The target is a DUF1652 domain-containing protein from Pseudomonas.

Target sequence: MMTLGLCSLELRNIIECAFLPAHCTCTLAPDQSLTVQVTDPVTGQVELMVTGISTDRLNSSRAISVLISELRQDLEHNRTTFPHALAG

Starting binder: PRVYQYEGGRRTIFTFKGEGDRNIVRVRPEGERPVEVEVPARGISYEEAAAIALLRVDPDAAVRVVPQ

Here is the predicted structure of the unmutated complex.
Amino acid sequence: MMTLGLCSLELRNIIECAFLPAHCTCTLAPDQSLTVQVTDPVTGQVELMVTGISTDRLNSSRAISVLISELRQDLEHNRTTFPHALAG
Amino acid sequence: PRVYQYEGGRRTIFTFKGEGDRNIVRVRPEGERPVEVEVPARGISYEEAAAIALLRVDPDAAVRVVPQ
């Protein structure tokens, strides 16, 4: 699973699927950065939003896996620090 | 609906906590300490809340309402 150059749809789908059953929305900005938003499917609250993720280094399955692992760590840290987020 | 664009992109982590009719946004740009910012709960999206909070912390932040 490798993104050489940018296929925004495929990169988005990979990241969004990694956080199921939580709802993850991945948006590509014109400057080629990603914004990732993770929402609790039970409460509808946004648990994590990360902006400014550089995509120029997301050119291999390993790089993408590292990113997902880091985002999961951020999510777990948030859940222990802020046990609920904004109600939508 | 407005579109918010984040440019010049340091990786920035936002987390959100609701307190009645207020929201608290915790903002952590990469390499910097987290800051909590109160924003109104009503009538704004999570993107708007994040943009407000980021600009409060860094008024020169590359966040724009993109005209479309």

Nothing here is measured in a laboratory: every structure and every outcome is a computed prediction.

What does Q5V/R10Y/E47T do to the starting binder? Its first-strand Q5 rests against target P30, while its loop R10 grazes target T51 and G52, and its helical E47 grazes target Q37 and M49.

Result: Predicted affinity decreases, and the start remains the incumbent, the best design so far. V5 meets target A29, T47 lies against target M49, and Y10 stays peripheral. These contacts do not explain the loss.

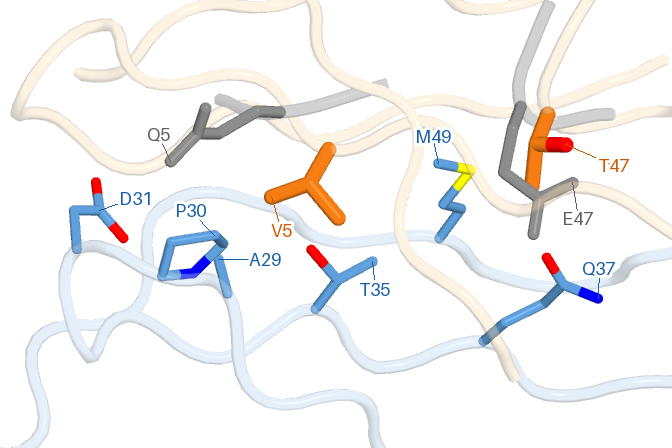
Q5V and E47T near target A29, P30 and M49, with old side chains gray, new ones orange and target residues blue. Only one of the repeated predictions is pictured each time, with dashes for its possible hydrogen bonds; the text follows the consensus of the predictions, so the two can differ.

What if Q5F alone replaces the glutamine beside target P30?

Result: Predicted affinity increases greatly, making this the incumbent. F5 lies against target T51, and its backbone hydrogen-bonds to target S33. Binder Y4 also gains contact with target A29 and P30. The ring probably buries the threonine's methyl group and helps seat the whole strand.

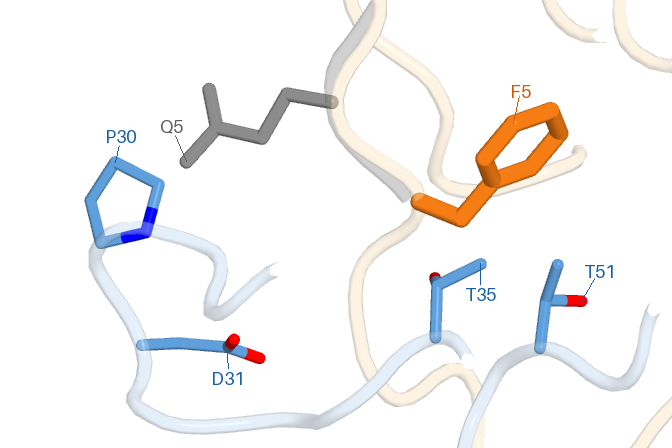
Q5F with target P30, T35 and T51.

How does F14K/Y46F fare? Binder F14, in the second strand, pairs its backbone with target M49 and covers M49 and T51. The binder's helical Y46 touches target V46 and hydrogen-bonds to target Q45.

Result: Predicted affinity decreases. The binder shifts, K14 turns to target N78, and binder R11 replaces T12 as the backbone partner of target T51. F46 contacts target Q37, V46 and M49. Losing the ring at 14 may let the strand slip, though neither mutation is tested alone.

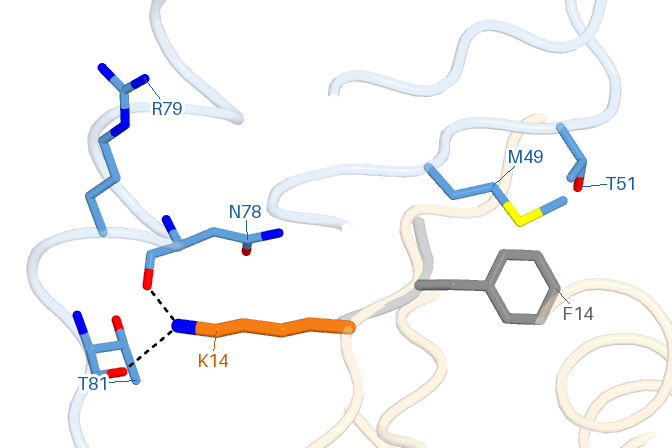
F14K with target M49, T51 and N78.

What comes of K17R/G18R/A62R? In the binder's second strand, K17 leans on target F82. Neighboring G18 and loop residue A62 have no lasting partner.

Result: Predicted affinity increases, and all three mutations carry forward. R17 still meets target F82, the other new arginines make no consistent contact, and binder T15 loses its hydrogen bond to target N78. The contacts offer no explanation, although added positive charge might suit this acidic target.

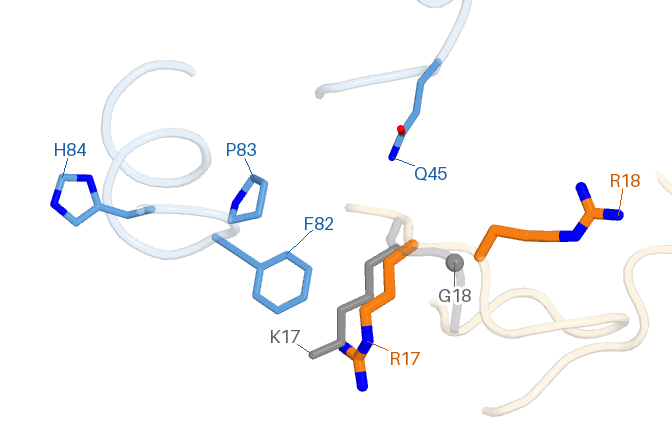
K17R and G18R near target Q45, F82 and H84.

What about Y4I/E7V? The binder's first-strand Y4 covers target T27, A29 and P30. Its loop E7 bonds through its backbone to target D31 and S33 and hydrogen-bonds to target S54, while sitting near the like charge of D31.

Result: Predicted affinity decreases sharply, and the binder cannot be placed reliably. Losing the broad tyrosine surface, the glutamate's hydrogen bond, or both could be responsible.

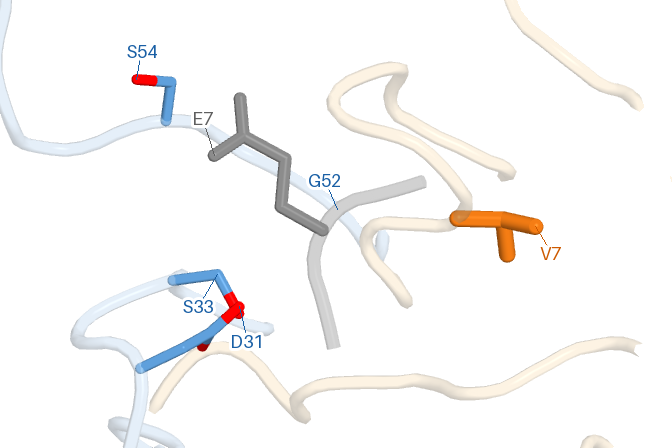
E7V laid onto the earlier design's pose, near target D31, S33 and S54.

And E7W/F16M? This changes the same glutamate beside target D31 and S54, along with the binder's second-strand F16, which touches target V46 and M49.

Result: This design becomes the incumbent as predicted affinity increases. W7 keeps the backbone bonds and lies over target G52 and S54. M16 retains the old contacts and adds backbone hydrogen bonds with target V46 and H84, while binder T15 gains bonds to target E47 and H84. Relief of charge repulsion and closer strand pairing may both contribute.

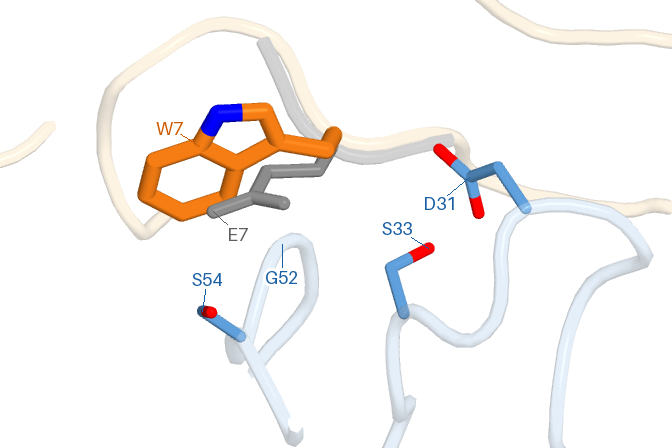
E7W with target D31, S33, G52 and S54.

What happens with T12V/M16F, both in the second strand? Binder T12 pairs with the backbone of target T51, and binder M16 with that of target V46.

Result: Predicted affinity decreases. V12 keeps its pairing, but F16 loses its backbone bonds despite still touching target V46 and M49. Binder F14 and T15 also lose hydrogen bonds. A rigid ring may fit here less easily than flexible methionine, though T12V could share the cost.

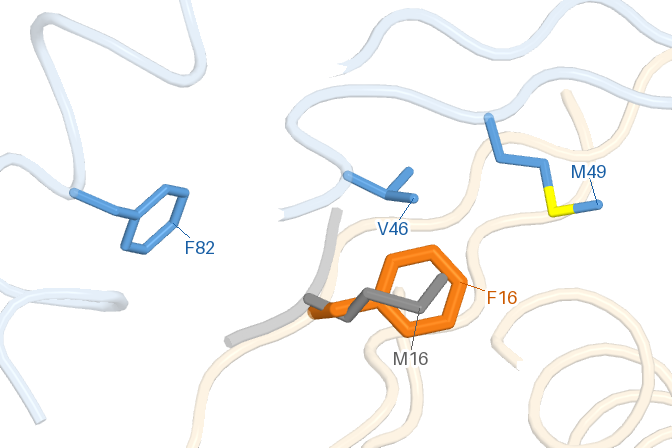
M16F with target V46, M49 and F82.

Where does Y4E/I13V/V65I lead? Binder Y4 covers target T27, A29 and P30, and second-strand I13 sits against target V50 and D74. V65, in the binder's last strand, has no regular target contact.

Result: There is a large decrease in predicted affinity. E4 reaches only target P30, V13 keeps its partners, and I65 stays uninvolved. Binder M16 loses its pairing with target V46. Reduced coverage at position 4 is a plausible contributor.

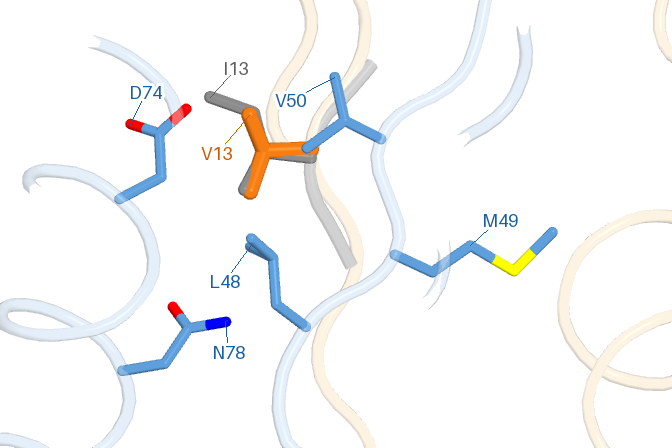
I13V with target L48, V50 and D74.

What does I13M do by itself, at that same spot against target V50 and D74?

Result: Predicted affinity decreases steeply, and no dependable binding arrangement emerges. This single mutation shows that being hydrophobic is not enough here. Isoleucine's branched shape probably supports the strand and fits a space that the longer methionine does not.

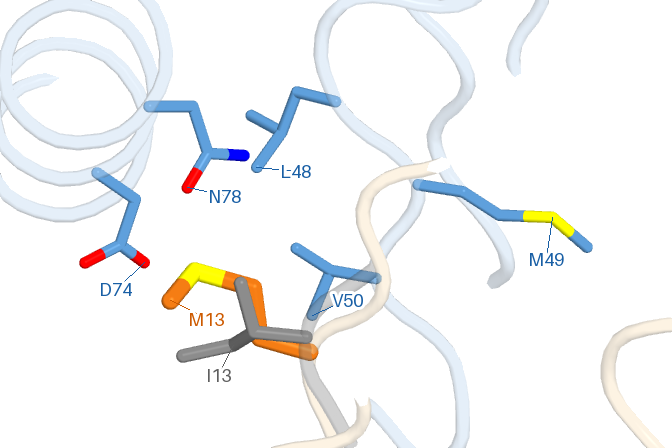
I13M with target L48, V50 and D74.

How about Y6R, in the binder loop where tyrosine lies against target P30 and D31?

Result: Predicted affinity decreases greatly, leaving the binder's placement uncertain. Although arginine could in principle pair with the aspartate, a ring against the proline may matter more.

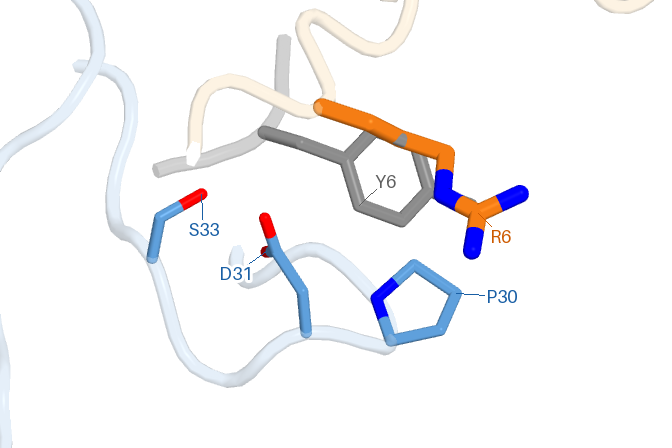
Y6R near target P30, D31 and S33.

What follows from Y6F/R26E? Binder Y6 touches target P30 and D31, while third-strand R26 hydrogen-bonds to target N78 and T81 and leans on target F82.

Result: A large decrease in predicted affinity follows. F6 moves to target M49 and T51, E26 has no stable partner, and binder T15 and M16 lose hydrogen bonds. Glutamate's side chain cannot donate the bonds that arginine's does, which may loosen this end, but the relocated ring could also matter.

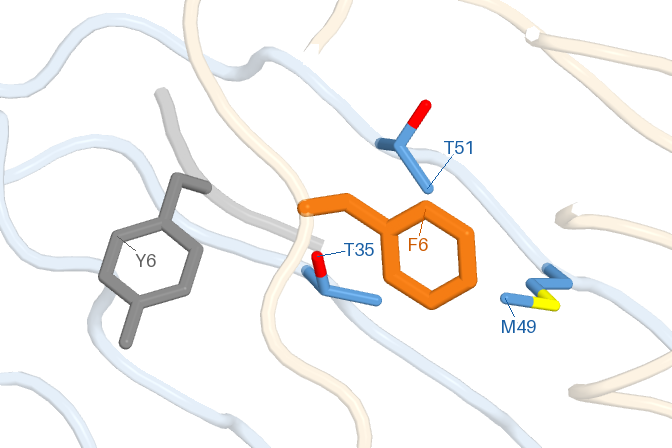
Y6F near target T35, M49 and T51, with the old binder laid onto the new pose.

What is the effect of R17M/E47W? The binder's second-strand R17 contacts target F82 and H84, and its helical E47 only brushes target Q37 and M49.

Result: Predicted affinity decreases sharply. M17 keeps the same partners and W47 reaches target T27, T35 and M49, yet binder T15 and M16 lose their hydrogen bonds to target H84. Either mutation might disturb the strand's end, outweighing the added contact.

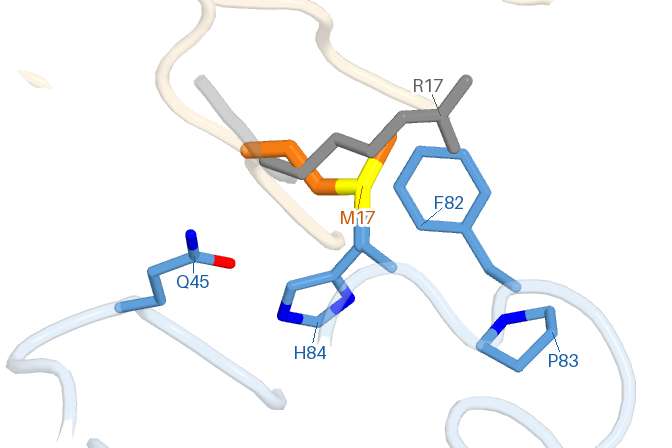
R17M with target F82, P83 and H84.

What if W7L replaces the loop tryptophan, which covers target G52 and S54 and bonds through its backbone to target D31 and S33?

Result: Predicted affinity decreases by a wide margin. L7 merely skims target T51, and distant bonds to target H84 disappear too. Since glutamate also supports the loop's backbone bonds, they do not require a ring. They may depend on a side chain that settles against target S54.

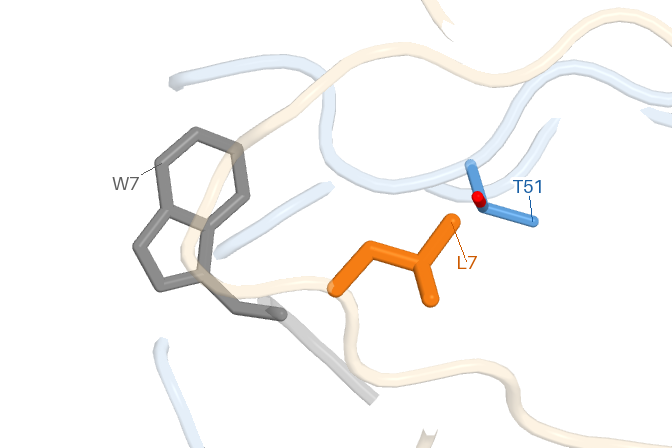
W7L near target T51, with the old binder laid onto the new pose.

How does T12V/I13V compare? In the second strand, binder T12 pairs with target T51, and binder I13 meets target V50 and D74.

Result: Predicted affinity decreases. Both valines preserve those contacts, while binder R26 loses a hydrogen bond to target T81. A less complete fit at 13 or the missing hydroxyl at 12 may be responsible, but the contacts cannot tell us which.

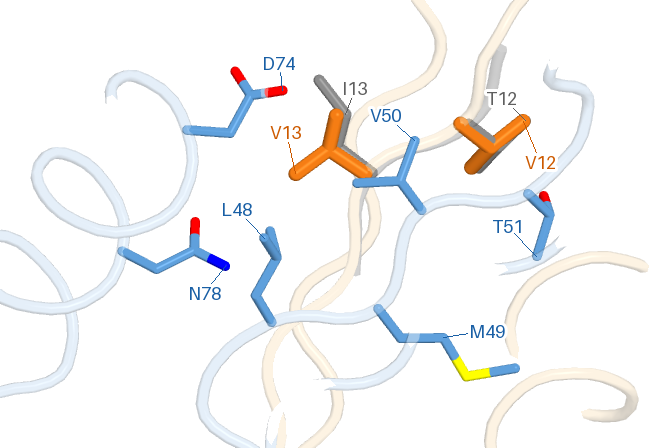
T12V and I13V with target V50, T51 and D74.

What should we expect of F14I/R26Q/Y46F? On the binder's strands, F14 covers target M49 and T51, and R26 engages target N78, T81 and F82. Its helical Y46 touches target V46.

Result: Predicted affinity decreases greatly. I14 retains only its backbone pairing, Q26 disengages, and F46 adds contact with target M49. Binder F5 and W7 lose their backbone bonds to the target. The smaller side chains at 14 and 26 probably give up support, although their effects cannot be separated.

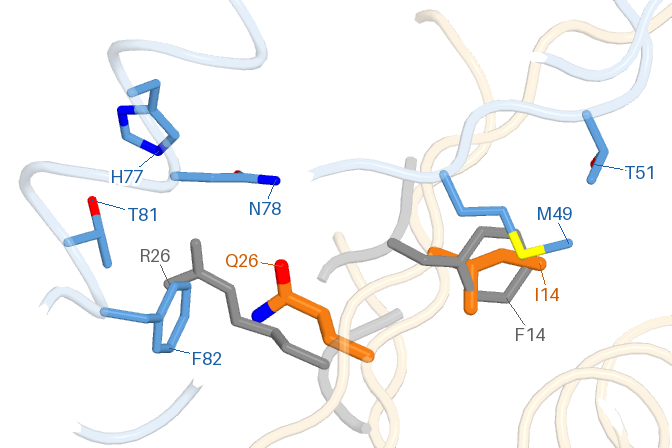
F14I and R26Q with target M49, T51, N78 and T81.

What does F5Y/R11Y bring? The binder's first-strand F5 sits on target T51 and bonds to target S33. Its loop R11 lies along target V50 and I53 and forms a salt bridge with target E70.

Result: The decrease in predicted affinity is large, and no trustworthy pose is found. Tyrosine at 11 cannot form the salt bridge, and a hydroxyl at 5 may be hard to accommodate. Either could account for the loss.

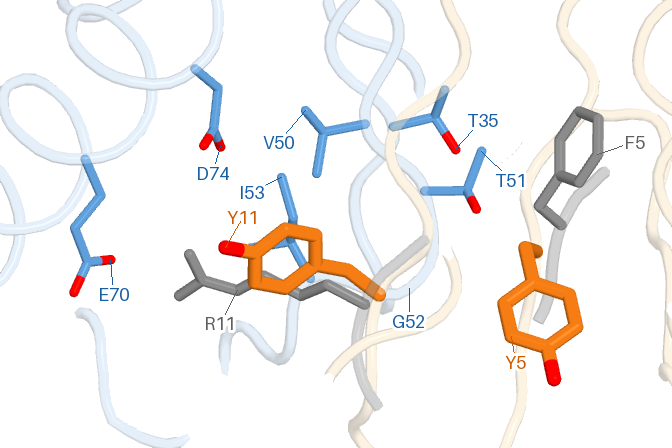
F5Y and R11Y laid onto the earlier design's pose, near target V50, T51, I53 and E70.

The best design overall carries Q5F/E7W/F16M/K17R/G18R/A62R. Its interface is confidently modelled, and its predicted affinity is far above that of the start.

Final binder: PRVYFYWGGRRTIFTMRREGDRNIVRVRPEGERPVEVEVPARGISYEEAAAIALLRVDPDARVRVVPQ

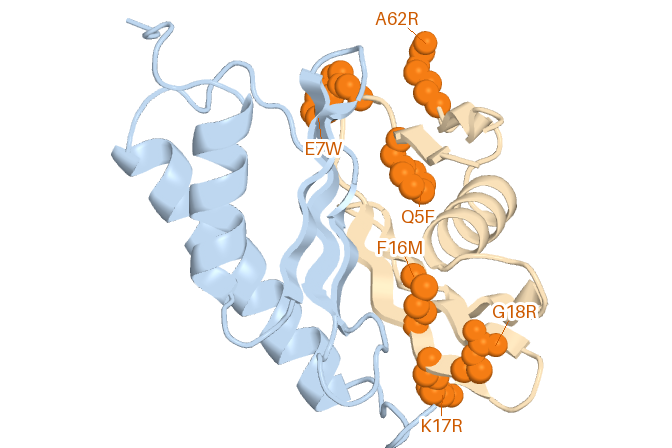
The final complex, with the target pale blue, the binder pale orange and side chains that differ from the start as orange spheres.

What, then, does this target want? The predictions favor a binder strand whose positions 12, 14 and 16 pair with the backbones of target T51, M49 and V46. Along that strand they prefer isoleucine at 13 and, on evidence from combined mutations, threonine at 12, phenylalanine at 14 and methionine at 16, with T15 supplying hydrogen bonds.

They also favor an aromatic run on the binder: Y4 and Y6 around target P30, F5 on target T51, and W7 over target G52 and S54. Binder arginines flank the strand, with R11 at target E70, R17 at target F82 and H84, and R26 at target N78 and T81, though none is tested alone.

The clearest substitutions to avoid in these predictions are arginine at binder position 6, leucine at 7 and methionine at 13. Designs that remove the rings at 4 or 14, or the arginines at 11, 17 or 26, also fare worse, and extra hydrophobic contact is no assurance of higher predicted affinity when the strand's hydrogen bonds are lost.